The target is flavodoxin from Erysipelotrichaceae.

Target sequence: MCMSKKYLIVYYSQSGNTKSAAELIQHVVDADLYEIEAQDPYPTNYKELLKRVREEMDENVDVAYKPVSIDVSSYDVIFVGTPNWGGKVALPLATFLKQQDLTGKTILPFLSHGGVGKQDIEDDLKELCPGAKVGSAYSAFQKVEEDDVEDVIAWMYQYMDRA

Starting nanobody, numbered sequentially rather than by an antibody scheme: QVQLVESGGGLVQSGDSLRLSCTASGRTSGINKMGWYRQAPGKRRELVADILRIGIARYADSVKGRFTISRDNTKDTVYLQMNSLKPEDTAVYYCNAVNLLTGEDYWGKGTQVTVSS

Backbone model:
């Protein structure tokens, strides 16, 4: 019946770097875009941020996120955007993903990092999204820039439905 | 900072072909997508076709199989080959160019295409 794929972008952004990548993707593809926000916002101070994230990870906290109205079942491809938090998906986004049935969906990860690359983000997503097809992540050093645009497009091209 | 100049519009008969072209000038280095929209009297502007710098094209369902978009990156020019034209293709056709990083876009002044039955 319908030949076009439906695209969703869902992301968590602490400093705006992941948000910039999400907006670039939305400019390339006709996708619905949603930001996952922590119910209790994280501090902007880096040391305080790290301390809280480590405590939450050590205690396996399912960090609450602010309510969103997303029906993931209506999408074929889901771009998942995250900063790199200790080699893992940002915790509020992880909570959102655990609550979804993503069986058979294609997950295209994108991430921002300060110099450590993607680390274990792909494996973390495979655990968070059982039954999903997790693709290779696009990894951006900090904020995407003009020089990055064609690389992002080429990465998207590998997985997107073509006209 | 980017200017778009369309050409190739005109009056034709149903079943005829036309070829539109649009050349971008100015600060074009950040332009990643170019395309065509059209607007008929009393209707909303709608996408006809667009094409990325890397060559990937999209088409509105109403024109698939009849229209072909292409681009020459060395001339910053996009072309729309319109075959098997119908009266319902009558519209002003606007060139559009987009900087995908910023989301800023630019528009030409438009060129009239009129298809008589």
């Amino acid at each position: 019946m319908c030949m076009s794929k439906k695209y969703l972008i869902v992301y968590y952004s602490q400093s705006g770097n992941t948000k910039s990548a999400a907006e670039l993707i939305q400019h390339v593809v006709d996708a619905d875009l949603y930001e996952i926000e922590a119910q209790d916002p994280y501090p902007t101070n880096y040391k305080e941020l790290l301390k809280r994230v480590r405590e939450e990870m050590d205690e396996n906290v399912d960090v609450a996120y602010k309510p969103v109205s997303i029906d993931v079942s209506s999408y074929d491809v889901i771009f998942v955007g995250t900063p790199n938090w200790g080699g893992k998906v940002a915790l509020p986004l992880a909570t959102f993903l655990k609550q979804q049935d993503l069986t058979g969906k294609t997950i295209l990860p994108f991430l921002s990092h300060g110099g450590v690359g993607k680390q274990d983000i792909e494996d973390d997503l495979k655990e968070l999204c059982p039954g999903a097809k997790v693709g290779s992540a696009y990894s951006a050093f900090q904020k995407v820039e003009e020089d990055d645009v064609e690389d992002v497009i080429a990465w998207m091209y590998q997985y997107m439905d073509r006209a | 900072q980017v200017q778009l100049v369309e050409s190739g519009g005109g009056l034709v008969q149903s079943g005829d072909s036309l070829r539109l072209s649009c050349t971008a000038s100015g600060r074009t280095s950040g332009i990643n997508k170019m395309g065509w929209y059209r607007q008929a009297p009393g209707k909303r502007r709608e996408l006809v076709a667009d094409i990325l710098r890397i060559g990937i094209a999209r088409y509105a369902d109403s024109v698939k199989g009849r229209f072909t978009i292409s681009r020459d990156n060395t001339k910053d020019t996009v072309y729309l080959q319109m075959n098997s034209l119908k009266p319902e293709d009558t519209a002003v056709y606007y060139c559009n160019a987009v900087n995908l990083l910023t989301g800023e876009d630019y528009w030409g002044k438009g060129t009239q295409v009129t298809v008589s039955s």

Every structure described here, and every gain or loss in binding, is a computational estimate rather than a measurement.

Round 1 makes the replacement L101R in the starting nanobody, which serves as the first template. L101, in the binder's CDR3 loop, rests against target residues E145, E146 and V149. Predicted affinity is lower, and the leucine stays. The variant has no reliable binding position. Although arginine might seem a good partner for glutamates, the leucine probably fits against their nonpolar stems and the valine, where a charged group is less welcome.

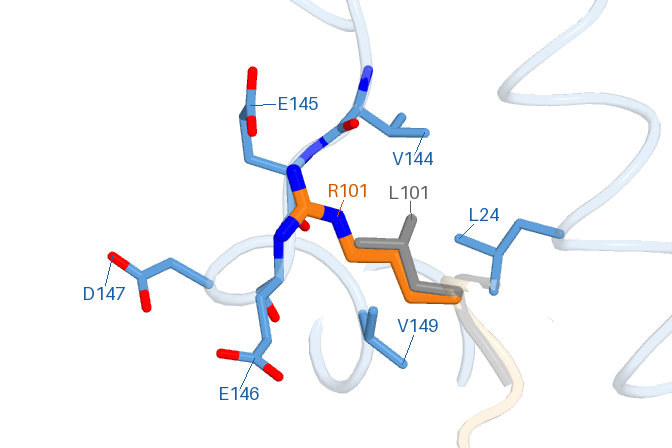
L101R overlaid on the template's pose, with the old side chain gray, the new one orange and target residues, including E145, E146 and V149, blue. Throughout, dashed lines are the polar contacts of just the one model drawn; only those that persist from model to model count as bonds in the text.

Round 2 tries L101Q, offering a neutral amide in place of the leucine that touches the target's E145, E146 and V149. The variant is predicted to bind more weakly and is set aside. Its placement on the target is uncertain. Since glutamine has no net charge, the loss of hydrophobic contact is a likelier common cause for these two rounds than charge alone.

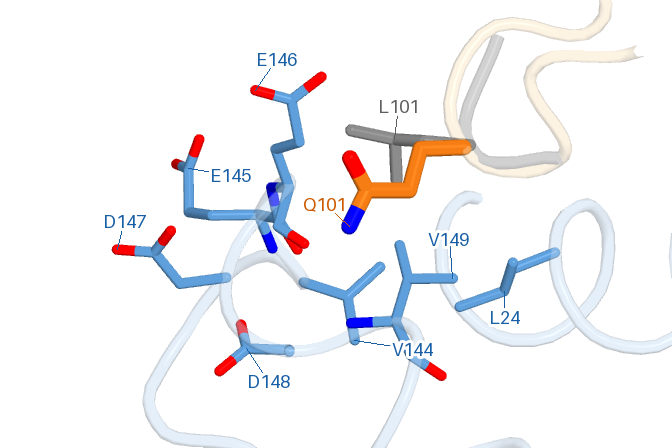
L101Q overlaid on the template's pose, beside target L24 and the stretch from V144 to V149.

Round 3 combines I54T+L101R. In CDR2, I54 lies against target I153, while L101 covers the target patch around V149. The modelled interface deteriorates, so the template is unchanged. No dependable contacts emerge for either new residue. Threonine offers less nonpolar surface than isoleucine, but L101R is already unfavorable alone, which leaves the effect of I54T unknown.

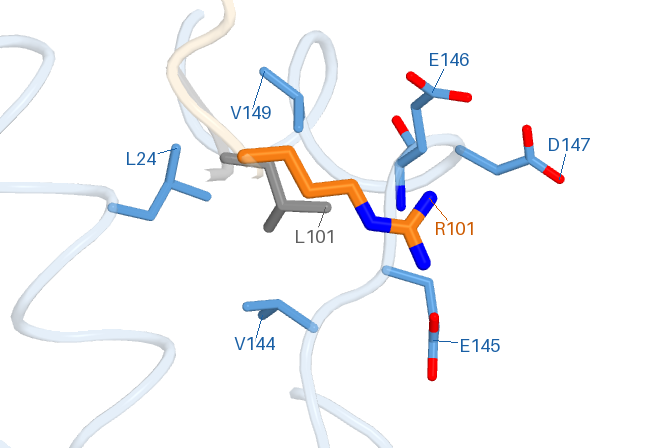
The L101R part of I54T+L101R on the template's pose, with target E145, E146 and V149.

Round 4 tests R53S+L101T. The binder's R53, in CDR2, forms a salt bridge with target E150, and L101 meets target E145, E146 and V149. The pair is predicted to be damaging and is dropped. The binder finds no well-defined position. Serine cannot keep the salt bridge, and threonine is shorter and more polar than leucine; either change could be responsible.

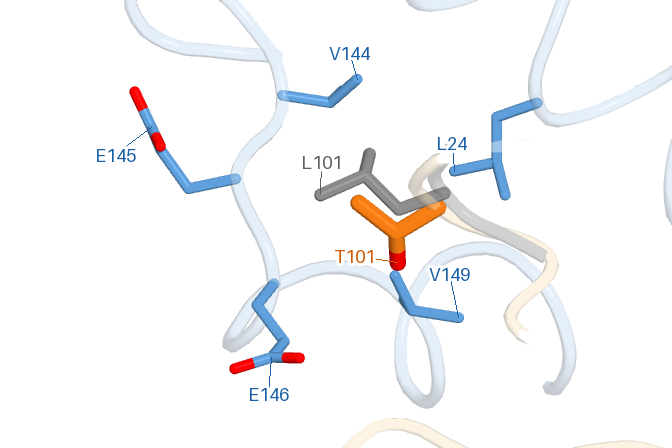
The L101T part of R53S+L101T on the template's pose, near target V144, E145, E146 and V149.

Round 5 moves one step along CDR3 with L100Q. L100 sits against H27 and V28 on a target helix, and its backbone hydrogen-bonds to that histidine. Predicted affinity falls below that of the template, which keeps L100. The bound arrangement becomes uncertain. Glutamine has the same backbone groups available for bonding, so the loss more likely comes from putting a polar side chain where leucine provides nonpolar contact.

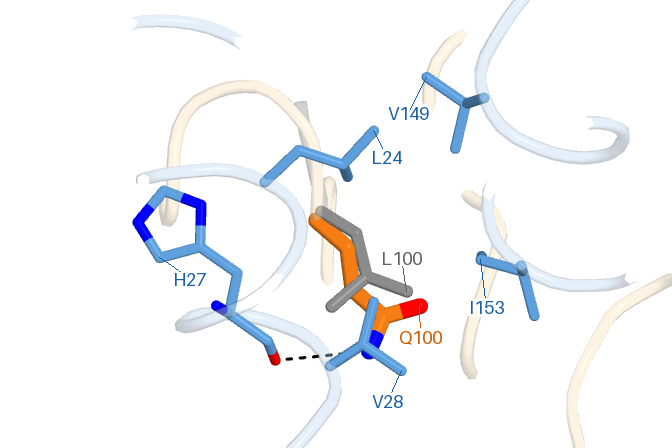
L100Q among target residues L24, H27, V28, V149 and I153.

Round 6 introduces L52H+R58M in CDR2. L52 only grazes target I153, and R58 makes marginal contact with target D30 and A163. Weaker binding is predicted, and neither replacement is kept. There is no trustworthy pose from which to read new contacts. One change adds polarity and the other removes a charge, but the faint original contacts do not explain the result.

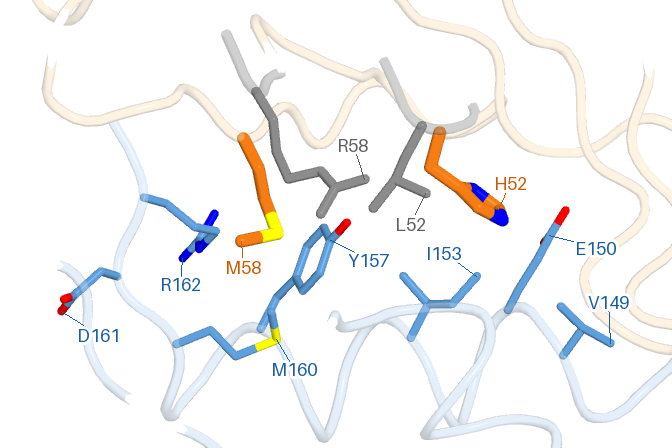
L52H+R58M with target residues including I153, Y157, D161 and R162.

Round 7 makes G103E, at a CDR3 glycine that just brushes target H27. This replacement is predicted to be damaging, so the glycine remains. The model cannot place the variant with confidence. Glycine permits backbone shapes that other residues resist, and glutamate may distort the loop carrying the binder's L100 and L101, or simply crowd the target histidine.

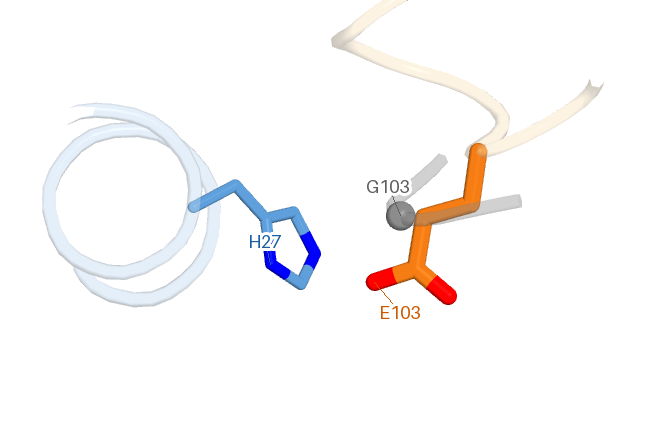
G103E next to the target's H27.

Round 8 pairs N32Y+L101N. N32, in CDR1, is in slight contact with target V149, which L101 also touches along with target E145 and E146. Predicted affinity is lower and the template stands. No clear binding mode appears. Another polar residue at binder position 101 could be enough to account for this, so little can be concluded about the tyrosine.

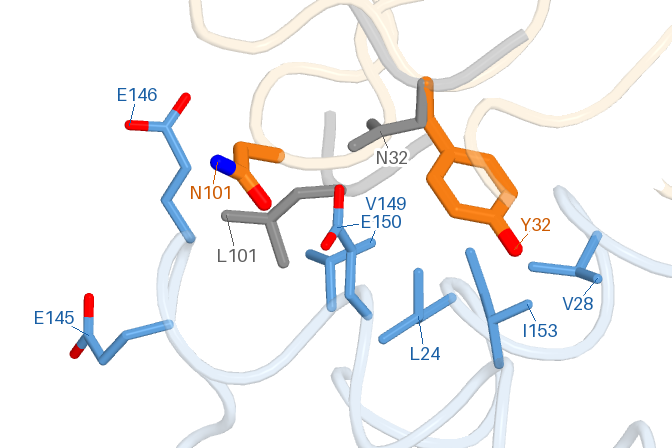
N32Y+L101N overlaid on the template's pose, with target E145, E146, V149 and E150.

Round 9 tries L52Y+A57P in CDR2. Both original residues make only glancing contacts, L52 with target I153 and A57 with target A163. The variant is predicted to bind much more tightly and becomes the template. Y52 lies against target V28, I153 and Y157 and hydrogen-bonds to Y157, while the binder's I54 gains contact with target A154. P57 has no consistent target partner. The tyrosine plausibly fills space between the helices that leucine leaves empty, and proline may stiffen the loop, but their contributions cannot be separated.

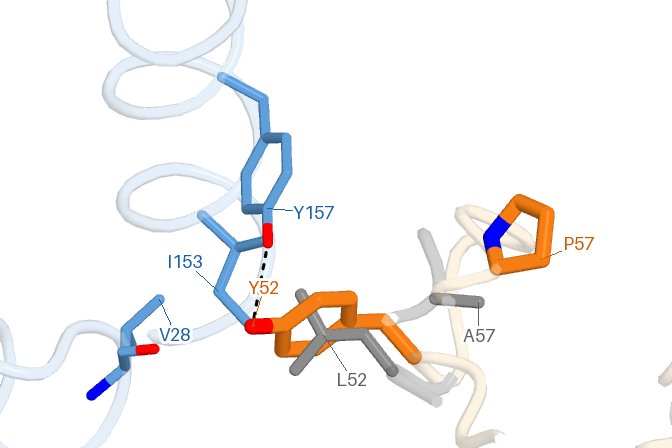
L52Y+A57P with the target's V28, I153 and Y157.

Round 10 applies L100S+T102Q to this new template. L100 now touches target I153 as well as H27 and V28, and keeps its backbone bond to H27; T102 hardly reaches that histidine. The modelled interface deteriorates sharply, and the pair is discarded. The binder's position is unresolved. Serine would give up most of the leucine's nonpolar surface, in line with round 5, although T102Q may add to the loss.

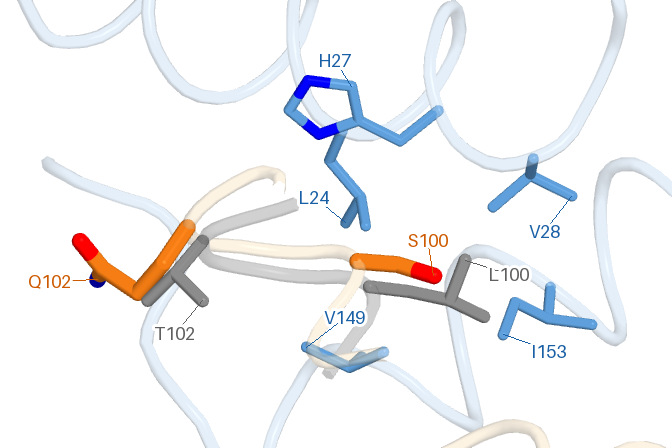
L100S+T102Q near target L24, H27, V28 and I153.

Round 11 tests G30Y+Y52I. The backbone of G30, in CDR1, hydrogen-bonds to target E146, and Y52 spans target V28, I153 and Y157. Predicted affinity is far lower, so both template residues stay. No convincing complex forms in the model. Isoleucine lacks the tyrosine's reach and a hydroxyl for bonding to target Y157, while a large ring in place of glycine could disturb CDR1. Either or both may matter.

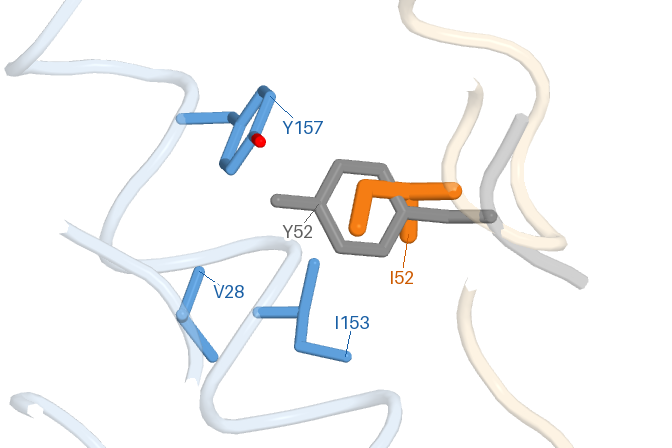
The Y52I part of G30Y+Y52I, with target V28, I153 and Y157.

Round 12 makes G30R+L100Y, changing the glycine bonded to target E146 and the leucine that meets target H27, V28 and I153. The combination is predicted to be severely damaging and is not carried forward. With the pose in doubt, there is no evidence that arginine pairs with target E146. Tyrosine may be too bulky for the leucine's site, though the loss of glycine is again a possible cause.

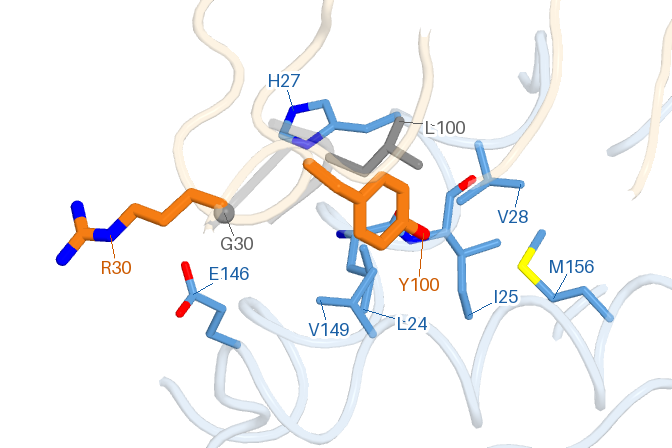
G30R+L100Y overlaid on the template's pose, with target L24, H27, V28 and E146.

Round 13 exchanges one isomer for another with L100I, at the leucine touching target H27, V28 and I153. The variant is predicted to bind much more weakly, and the template retains leucine. I100 preserves both the backbone bond and the contact with target H27, and it picks up target L24, but it no longer meets V28 or I153. Hydrophobicity alone is apparently insufficient here. Isoleucine branches closer to the backbone, which probably directs its bulk away from the surface that leucine covers.

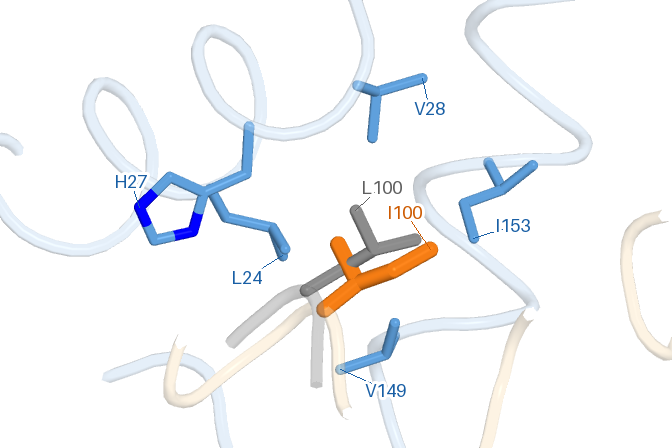
L100I surrounded by target L24, H27, V28, V149 and I153.

Round 14 introduces L101K, where the template's leucine lies along target V144, E145, E146 and V149. Predicted affinity drops steeply, and the replacement is rejected. The lysine's contacts cannot be assigned reliably. As with arginine, any attraction to the nearby glutamates seems too small to repay the lost nonpolar fit.

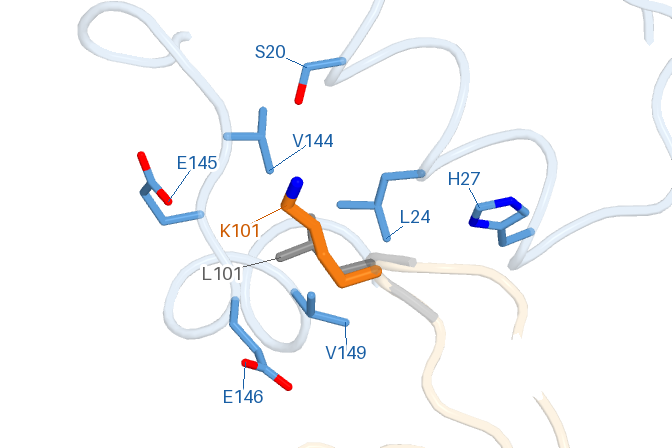
L101K with target residues including V144, E145, E146 and V149.

Round 15 tries R53K in CDR2, where the arginine both leans on target E150 and forms a salt bridge with it. The replacement is predicted to be advantageous and joins the template. K53 still touches target E150, but without the salt bridge. The binder's N32 gains a hydrogen bond to that glutamate, while G30 loses its backbone bond to target E146. The slimmer lysine may give N32 access to the carboxylate, although this trade of contacts does not clearly explain a net gain.

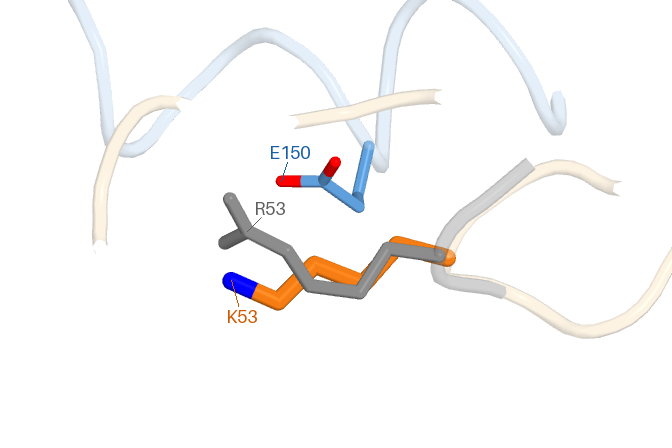
R53K beside the target's E150.

Round 16 makes I56L, at a CDR2 residue resting on target Y157. The modelled interface improves, and this variant becomes the template. L56 keeps that contact and adds a backbone hydrogen bond to target R162. This arginine also forms a salt bridge with the binder's D50 and touches Y52, though it comes close to the like charge of the binder's K33. Meanwhile Y52 loses contact with target V28, and L100 with target I153. The different branching may let CDR2 settle against the target's C-terminal loop, with the new bonds outweighing those costs.

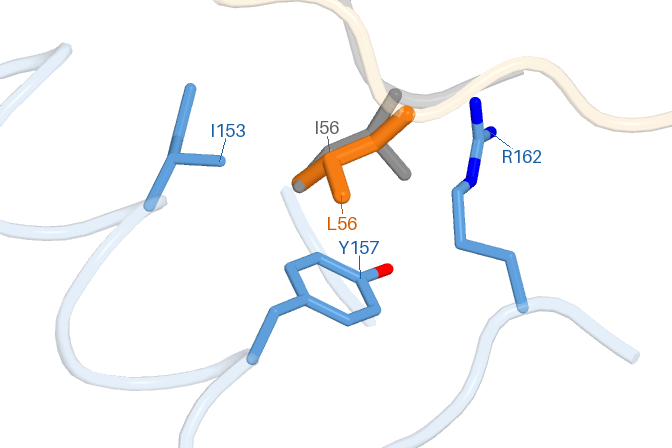
I56L with target I153, Y157 and R162.

Round 17 tests L101S. In the current template, L101 touches target E145, E146 and V149, and its backbone bonds to target H27. Much weaker binding is predicted, so the leucine is kept. The variant has no settled position on the target. Serine is probably too small and polar to cover this patch, consistent with the other polar replacements here.

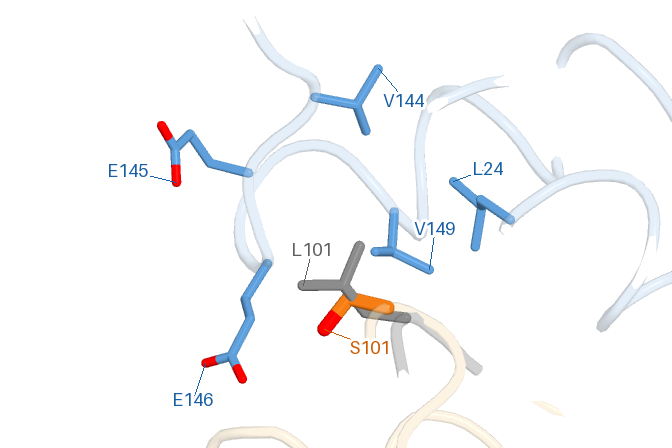
L101S near target L24, V144, E145, E146 and V149.

The best design overall is the template from round 16, carrying L52Y+R53K+I56L+A57P. Its predicted affinity is far higher than that of the starting nanobody, and its interface is modelled with confidence.

Final sequence: QVQLVESGGGLVQSGDSLRLSCTASGRTSGINKMGWYRQAPGKRRELVADIYKIGLPRYADSVKGRFTISRDNTKDTVYLQMNSLKPEDTAVYYCNAVNLLTGEDYWGKGTQVTVSS

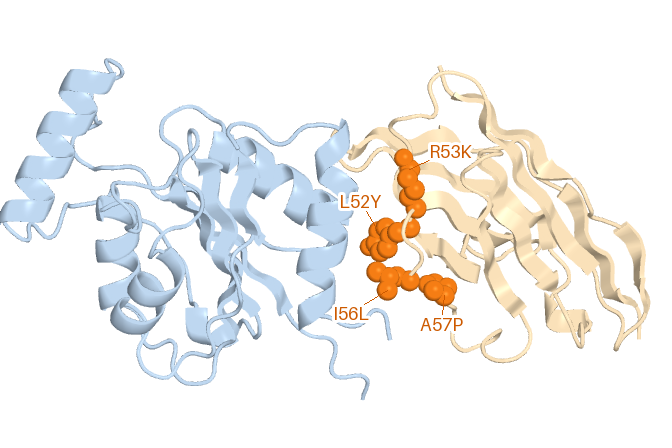
The whole final complex, with the target pale blue, the binder pale orange and the side chains of L52Y+R53K+I56L+A57P as orange spheres.

Against this flavodoxin, the predictions favor closely fitted nonpolar side chains on the target's helices, bordered by polar bonds. In CDR3 they favor leucine at both 100 and 101, the first against target H27 and V28 and the second against target E145, E146 and V149. Both leucines and G103 make backbone hydrogen bonds to target H27. Shape appears to matter at 100, where even isoleucine is costly; at 101, only polar and charged alternatives have been tried.

In CDR2, the predictions favor tyrosine at 52, touching target I153 and hydrogen-bonding to Y157, together with proline at 57. I54 covers target E150, I153 and A154, lysine is preferred to arginine at 53, and leucine to isoleucine at 56. Around this core, the binder's R27 and S29 bond to target E146, N32 to target E150, and D50 to target R162, although the binder's K33 and R58 place like charges near that arginine.

The predictions argue against polar or charged substitutes for the CDR3 leucines, even where a nearby target glutamate makes a positive charge look attractive, and against glutamate at 103. Large residues at binder position 30, and histidine or isoleucine at 52, also warrant caution, though they appear only in paired replacements.